# Substitutions in a minibinder against a Ramlibacter hemerythrin-like protein

The starting design was a helical minibinder of 94 residues, modelled against a hemerythrin-like domain-containing protein from Ramlibacter. All structures and binding outcomes described here were computed, not measured.

Target sequence: MAQQDACTLLDDDHNQVVRLFQQYKSAHQDNQKLLLARQICHELDVHTRIEEEIFYPAFRQAVGDEALVQESVHEHQEAKALIAKIEAASRPEDKVMLDLEDAILHHVNDEREKMFPQARKARNLDLFQLADQLQQRKAELMAAHPA

Starting design: SEEEEREERRERIKEAIEKAKELMEEFEELAKSLSPSERIKYGRLYIPLLLYVELAEELLEREDEEYDEEELEELLKEMESAMEKIAEIIEENQ

Predicted complex (target, then binder):
């Protein structure tokens, strides 16, 4: 089995979150919606952490596109504000969830169309070694998740 | 009586939480020995159980007595399904 590069590993997270949003929009019961919303928030928390701690610094050092990194971090900050509202809610917040989905789809498109292609073209960026670092950190965050 | 029904519902929720927390302790101990790829794969199955326990605990903290009985039964059913998945992982990795 071919080893995944860092961009593919991160894009698998994007696909997982998209699937969860689809499930949320199909859910009819409040408990199901609440679970899916919190599950989405957890996936995004882990995903944004490994990007900010590992992927973005490596991208900035190898490619040098500071503006693109700052845009991506800003998009994360917007998503985190919506996540905070969702996690504080005792009932489903459909409008906030739709706003979060829109923000995430925009962010995913920016990475797929701008950042990931540049990362794959960069000669001084070992995307397979970076994938190993991302996977290790992701495993730490998921296995040690506090209750 | 309504009081007896309320107490029975609360006891069912408490019992489910206790069962789930015992299983969570076993899983968290197992996770210390899992490979990174196993931690990610099994962690995605574990997170729903953790979230269901959080939702169940929130229901116990509510003082209003209006529960949607269908939603409660579905929550307990989903918790049991999540627990079965985690129990299988623990059994396969002992």
């Amino acid at each position: 089995m071919a080893q995944q590069d860092a961009c593919t590993l991160l894009d698998d997270d994007h696909n997982q979150v998209v699937r969860l949003f689809q499930q949320y929009k199909s859910a009819h019961q409040d408990n199901q919606k609440l679970l899916l919303a919190r599950q989405i928030c957890h996936e995004l928390d882990v995903h944004t952490r490994i990007e900010e701690e590992i992927f973005y610094p490596a991208f900035r050092q190898a490619v040098g596109d500071e503006a693109l990194v700052q845009e991506s971090v800003h998009e994360h900050q917007e998503a985190k504000a919506l996540i905070a509202k969702i996690e504080a809610a005792s009932r489903p917040e459909d409008k906030v969830m739709l706003d979060l989905e829109d923000a995430i789809l925009h962010h995913v498109n920016d990475e797929r169309e701008k950042m990931f292609p540049q990362a794959r073209k960069a000669r001084n960026l070992d995307l397979f070694q970076l994938a190993d670092q991302l996977q290790q950190r992701k495993a730490e965050l998921m296995a040690a998740h506090p209750a | 009586s309504e009081e007896e029904e309320r107490e029975e519902r609360r006891e069912r929720i408490k019992e489910a939480i206790e069962k789930a927390k015992e299983l969570m302790e076993e899983f968290e101990e197992l996770a210390k020995s899992l490979s990174p790829s196993e931690r990610i794969k099994y962690g995605r199955l574990y997170i729903p159980l953790l979230l269901y326990v959080e939702l169940a605990e929130e229901l116990l903290e509510r003082e209003d007595e209006e529960y949607d009985e269908e939603e409660l039964e579905e929550l307990l059913k989903e918790m049991e399904s999540a627990m079965e998945k985690i129990a299988e992982i623990i059994e396969e990795n002992q």

The binder sat on the target mainly through its helix 2. At one end, binder P36, R39 and I40 lay against a target helix bearing Q135, K138 and A139. Binder R44 formed salt bridges with target D13 and E43, though it also came near the like charge of target K138. Further along, binder I47 met target H42, and binder L51, Y52 and L55 gathered around target L35. Binder E58 paired with target R38, while E71 in binder helix 3 made a backbone hydrogen bond to target N31.

Each variant was built on the current lead, initially this design, and compared with it.

## 1. E28Q

The E28Q variant was expected to bind about as well as the current lead. Binder E28, in helix 1, had no consistent target contact, and the glutamine only grazed target A143 and H145. Removing a charge at this peripheral site apparently mattered little, and the substitution was not kept.

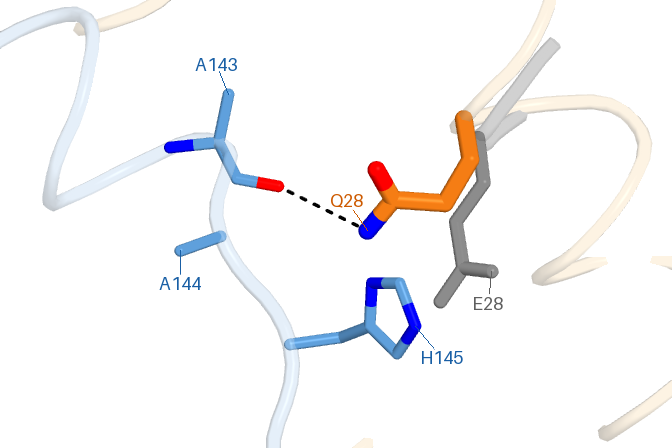
E28Q beside target A143, A144 and H145, with the old side chain in gray, the new one in orange and target residues in blue. The close-ups each come from a single predicted structure, whose polar contacts are dashed; a bond that most other predictions lack is treated as absent in the text.

## 2. Y46H

Y46H produced a large predicted loss and was discarded. Neither tyrosine nor histidine at this helix 2 position held a lasting contact with the target, so the contacts did not explain the result. The larger tyrosine ring may have supported the binder's own packing.

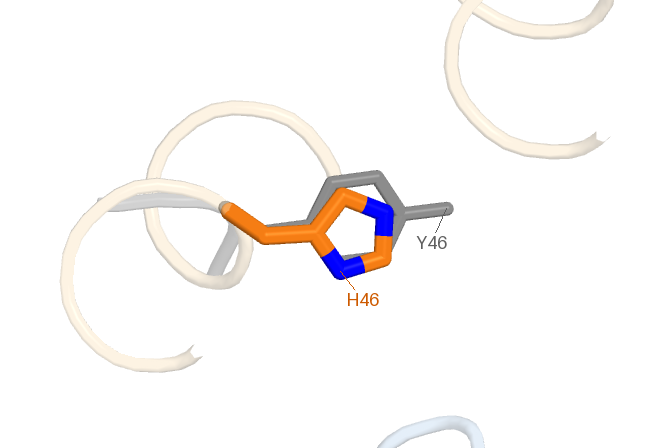
Y46H, with no target residue near enough to be drawn.

## 3. I40L

With I40L, the binder was expected to be much weaker, and the lead stood. Binder I40, in helix 2, had nestled against target Q135, K138 and A139, whereas the leucine variant could not be placed reliably on the target. The two side chains share size and hydrophobicity but branch at different carbons, which suggested a site sensitive to shape.

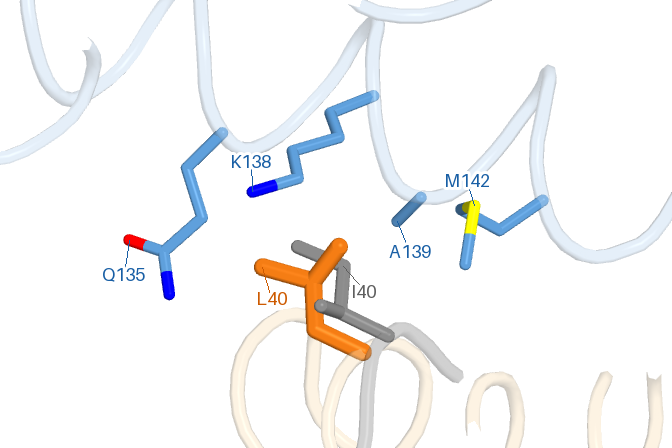
I40L with target Q135, K138, A139 and M142.

## 4. E58Q, E70D and E74Q

Together, E58Q, E70D and E74Q gave a predicted loss and were dropped. In binder helix 2, Q58 kept only a faint contact with target R38, and binder E54 took over the salt bridge. In helix 3, binder D70 remained marginal to target Q29, while binder Q74 settled more closely against it. Neutralizing residue 58 may have been costly, but no substitution was tested separately.

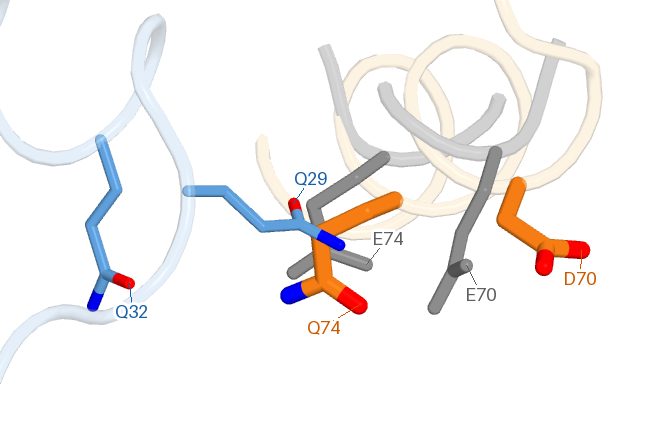
E74Q and E70D with target Q29 and Q32.

## 5. I40G

A large predicted loss followed I40G, which was not retained. As with leucine, no dependable bound arrangement emerged. Glycine removed the side chain that had rested on target Q135, K138 and A139, and it also tends to destabilize helices. Both results were consistent with a need for isoleucine's particular fit.

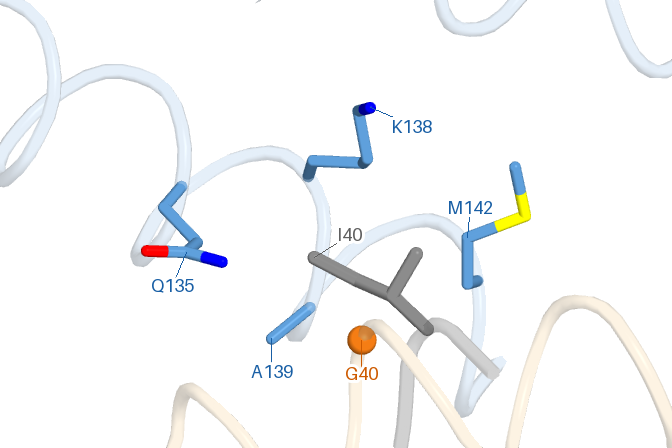
I40G with target Q135, K138, A139 and M142.

## 6. S37E, E58L and E71K

The variant combining S37E, E58L and E71K was expected to be a far weaker binder and was set aside. Binder residue 37, in helix 2, still only skimmed target Q135. Binder L58 lay against target S90, leaving target R38 to pair with binder E54. Binder K71 preserved the backbone hydrogen bond to target N31 and removed a like-charge approach to target D30. That apparent electrostatic benefit did not rescue the combination, and the source of the loss remained unresolved.

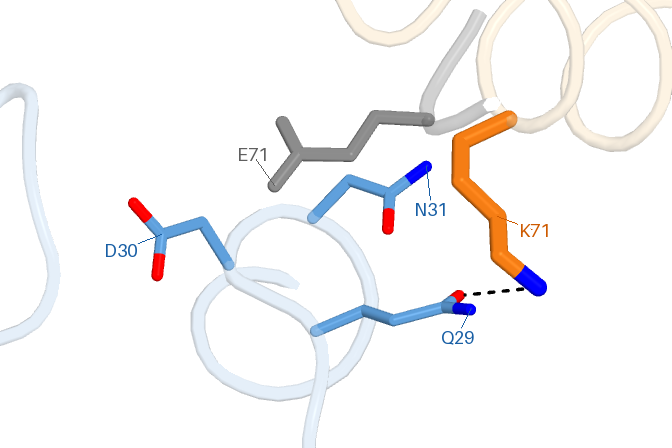
E71K with target Q29, D30 and N31.

## 7. L55V

L55V led to a predicted loss, leaving the lead unchanged. Binder L55, in helix 2, had covered target L34 and L35, but the shorter valine reached only L35. Binder L51 also lost its hold on target L35. Thinner coverage of this hydrophobic patch probably outweighed a new salt bridge between binder E54 and target R38.

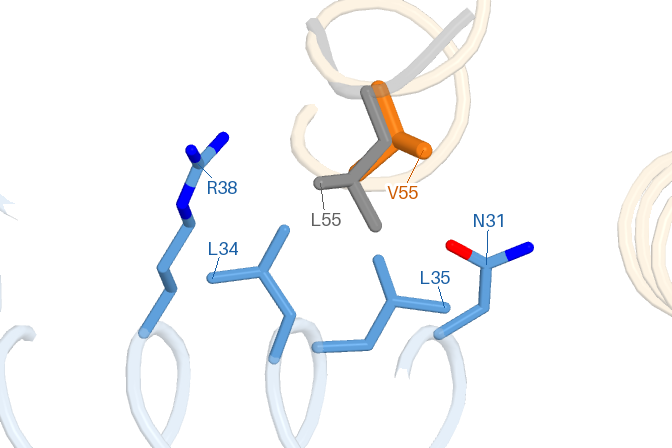
L55V with target N31, L34, L35 and R38.

## 8. I47F, Y52L and E54S

Predicted binding was essentially unchanged by I47F, Y52L and E54S, all in helix 2, and they were not carried forward. Binder F47 retained target H42 and added Q39, binder L52 still met target L35, and binder S54 made no regular contact. Elsewhere, binder P48 replaced L51 against target Q39, binder L55 lost target L34, and the salt bridge from binder E58 to target R38 disappeared. New and lost contacts may have offset each other, and that salt bridge was evidently dispensable in this setting.

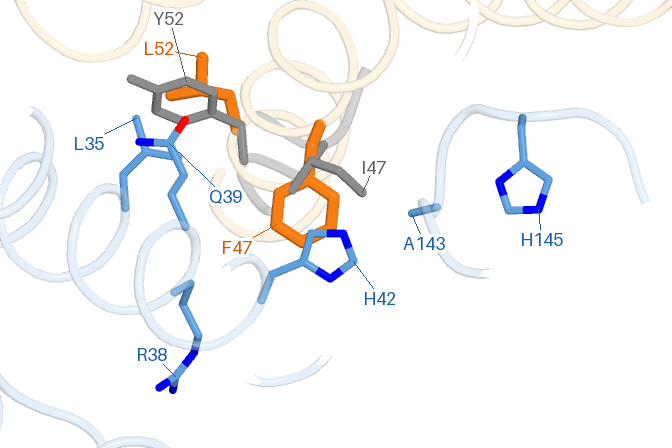
I47F and Y52L with target L35, R38, Q39, H42, A143 and H145.

## 9. L50E

The L50E variant was expected to be a weaker binder and went no further. Binder L50, in helix 2, had leaned on target H145, which the glutamate scarcely reached. Binder L55 also slipped from target L34. A charged side chain was probably a poor replacement for nonpolar surface against the histidine ring.

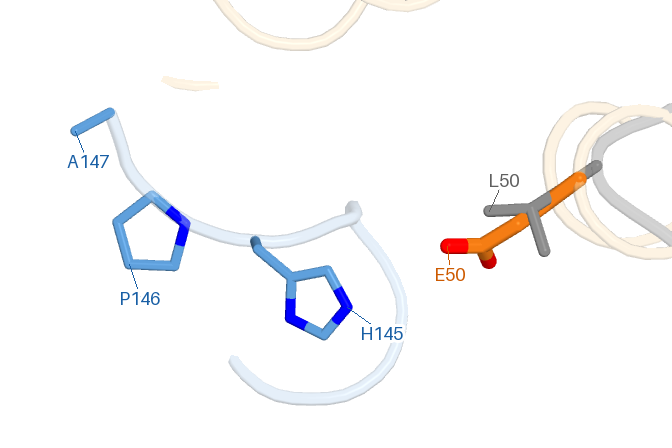
L50E with target H145, P146 and A147.

## 10. R39N

For R39N the result was a predicted loss, so arginine stayed. Binder R39, in helix 2, had rested on target A139. The variant docked differently, with its asparagine hydrogen-bonded to target R38. The long arginine side chain may have helped hold the original orientation, and the new hydrogen bond belonged to a less favored arrangement.

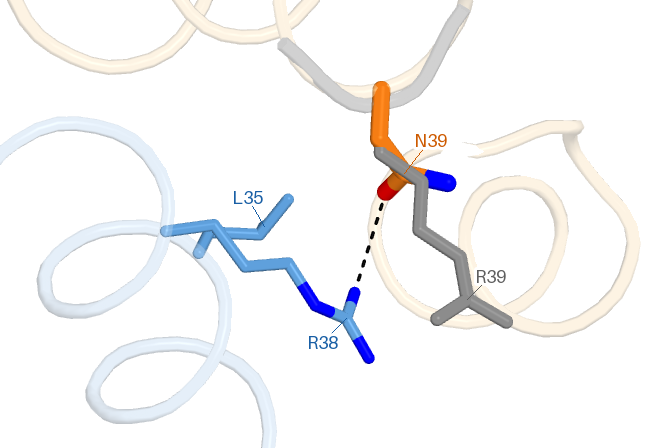
R39N with target L35 and R38, the old binder superimposed on the new pose.

## 11. I40K, Y52F and E78Y

Introducing I40K, Y52F and E78Y caused a large predicted loss, and none was kept. The variant's position on the target was too uncertain to assign contacts. Previously, binder Y52 had met target L35, and binder E78, in helix 3, had brushed target Q32. Lysine at binder position 40 would have put a positive charge near target K138. Given the earlier results at that position, it was the likeliest cause, although it was not isolated.

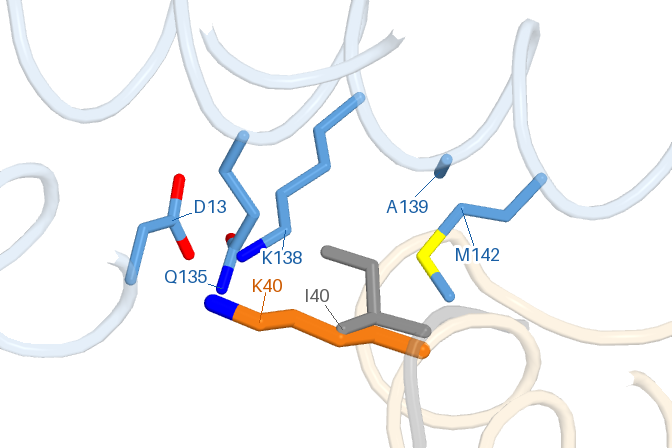
I40K with target D13, Q135, K138, A139 and M142, the variant superimposed on the earlier design's pose.

## 12. L75F

L75F yielded a predicted gain, and this variant became the current lead. Binder L75, in helix 3, had hardly reached target N31, whereas the larger phenylalanine lay against it. Binder E78 gained a hydrogen bond to target Q32, and binder E54 a salt bridge to target R38. Binder L51 lost target L35, and binder E71 lost its backbone hydrogen bond to target N31. The aromatic ring plausibly filled space that leucine had left open.

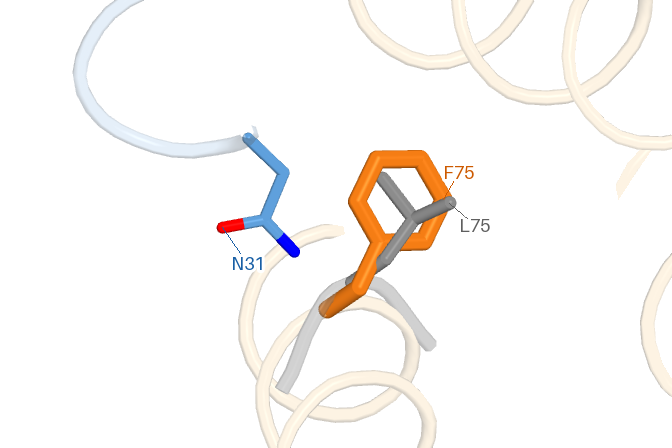
L75F with target N31.

## 13. Y46H

Repeated on the lead containing F75, Y46H was expected to make a much weaker binder and was discarded. Neither side chain engaged the target consistently, and binder L51 even regained target L35. The contacts again offered no explanation, leaving a structural role for tyrosine as a possibility.

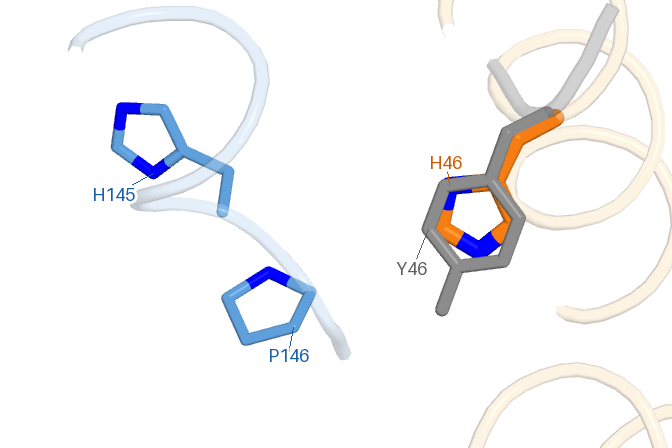
Y46H with target H145 and P146.

## 14. E28Q, Y46H and E74Q

The combination of E28Q, Y46H and E74Q brought a predicted loss, and the lead was retained. In that lead, binder E28 touched and hydrogen-bonded to target H145, but Q28 merely grazed target A143 and A147. Binder H46 stayed out of steady contact, binder Q74 remained marginal to target Q29 and Q32, and binder R44 lost target M142. Y46H probably contributed, although the contacts did not show why the loss was smaller than with Y46H alone.

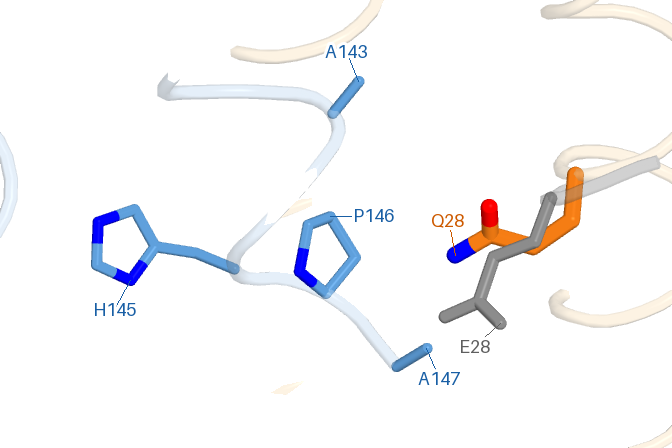
E28Q with target A143, H145, P146 and A147.

## 15. I47V, L55Y and M83I

With I47V, L55Y and M83I, the design was expected to be a stronger binder, and all three were adopted. Binder V47 kept target H42 and added M142. Binder Y55 spanned target N31, L34 and L35, while binder residue 83, in helix 3, remained off the interface. Binder F75 shifted from target N31 to L35, binder Y46 now met target A143, and binder E71 recovered its backbone hydrogen bond to target N31. The salt bridge from binder E54 to target R38 was lost. Broader coverage by tyrosine would fit the opposite result with L55V, but no single substitution could be credited.

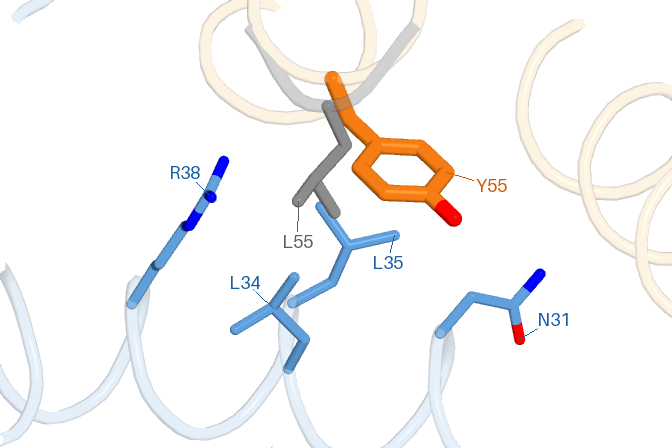
L55Y with target N31, L34, L35 and R38.

## Final design

The best design overall carried I47V, L55Y, L75F and M83I. Its interface was modelled with confidence, and it was expected to be a far stronger binder than the starting design.

Final sequence: SEEEEREERRERIKEAIEKAKELMEEFEELAKSLSPSERIKYGRLYVPLLLYVEYAEELLEREDEEYDEEELEEFLKEMESAIEKIAEIIEENQ

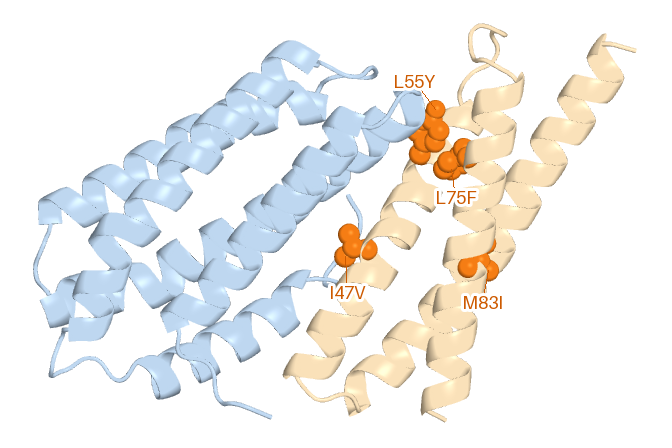
The final complex, with the target in pale blue, the binder in pale orange and side chains differing from the start as orange spheres.

## What the predictions favored

The predictions favored a binder helix anchored at both ends. At one end, they called for isoleucine at binder position 40, against target Q135, K138, A139 and M142, with R39 beside it. Binder R44 paired with acidic target D12, D13 and E43 in the final design, although it was never varied. In the middle, they favored tyrosine at binder position 46 and leucine at 50, while position 47 accommodated different nonpolar side chains against target H42.

At the other end, they favored ample hydrophobic or aromatic surface around target N31, L34 and L35, supplied by binder Y52, Y55 and F75. An acidic partner for target R38 persisted at binder position 58, but its value was not isolated.

The binder substitutions to avoid were leucine, glycine and probably lysine at 40, histidine at 46, asparagine at 39, glutamate at 50 and valine at 55. A new salt bridge or hydrogen bond did not by itself signal a predicted gain.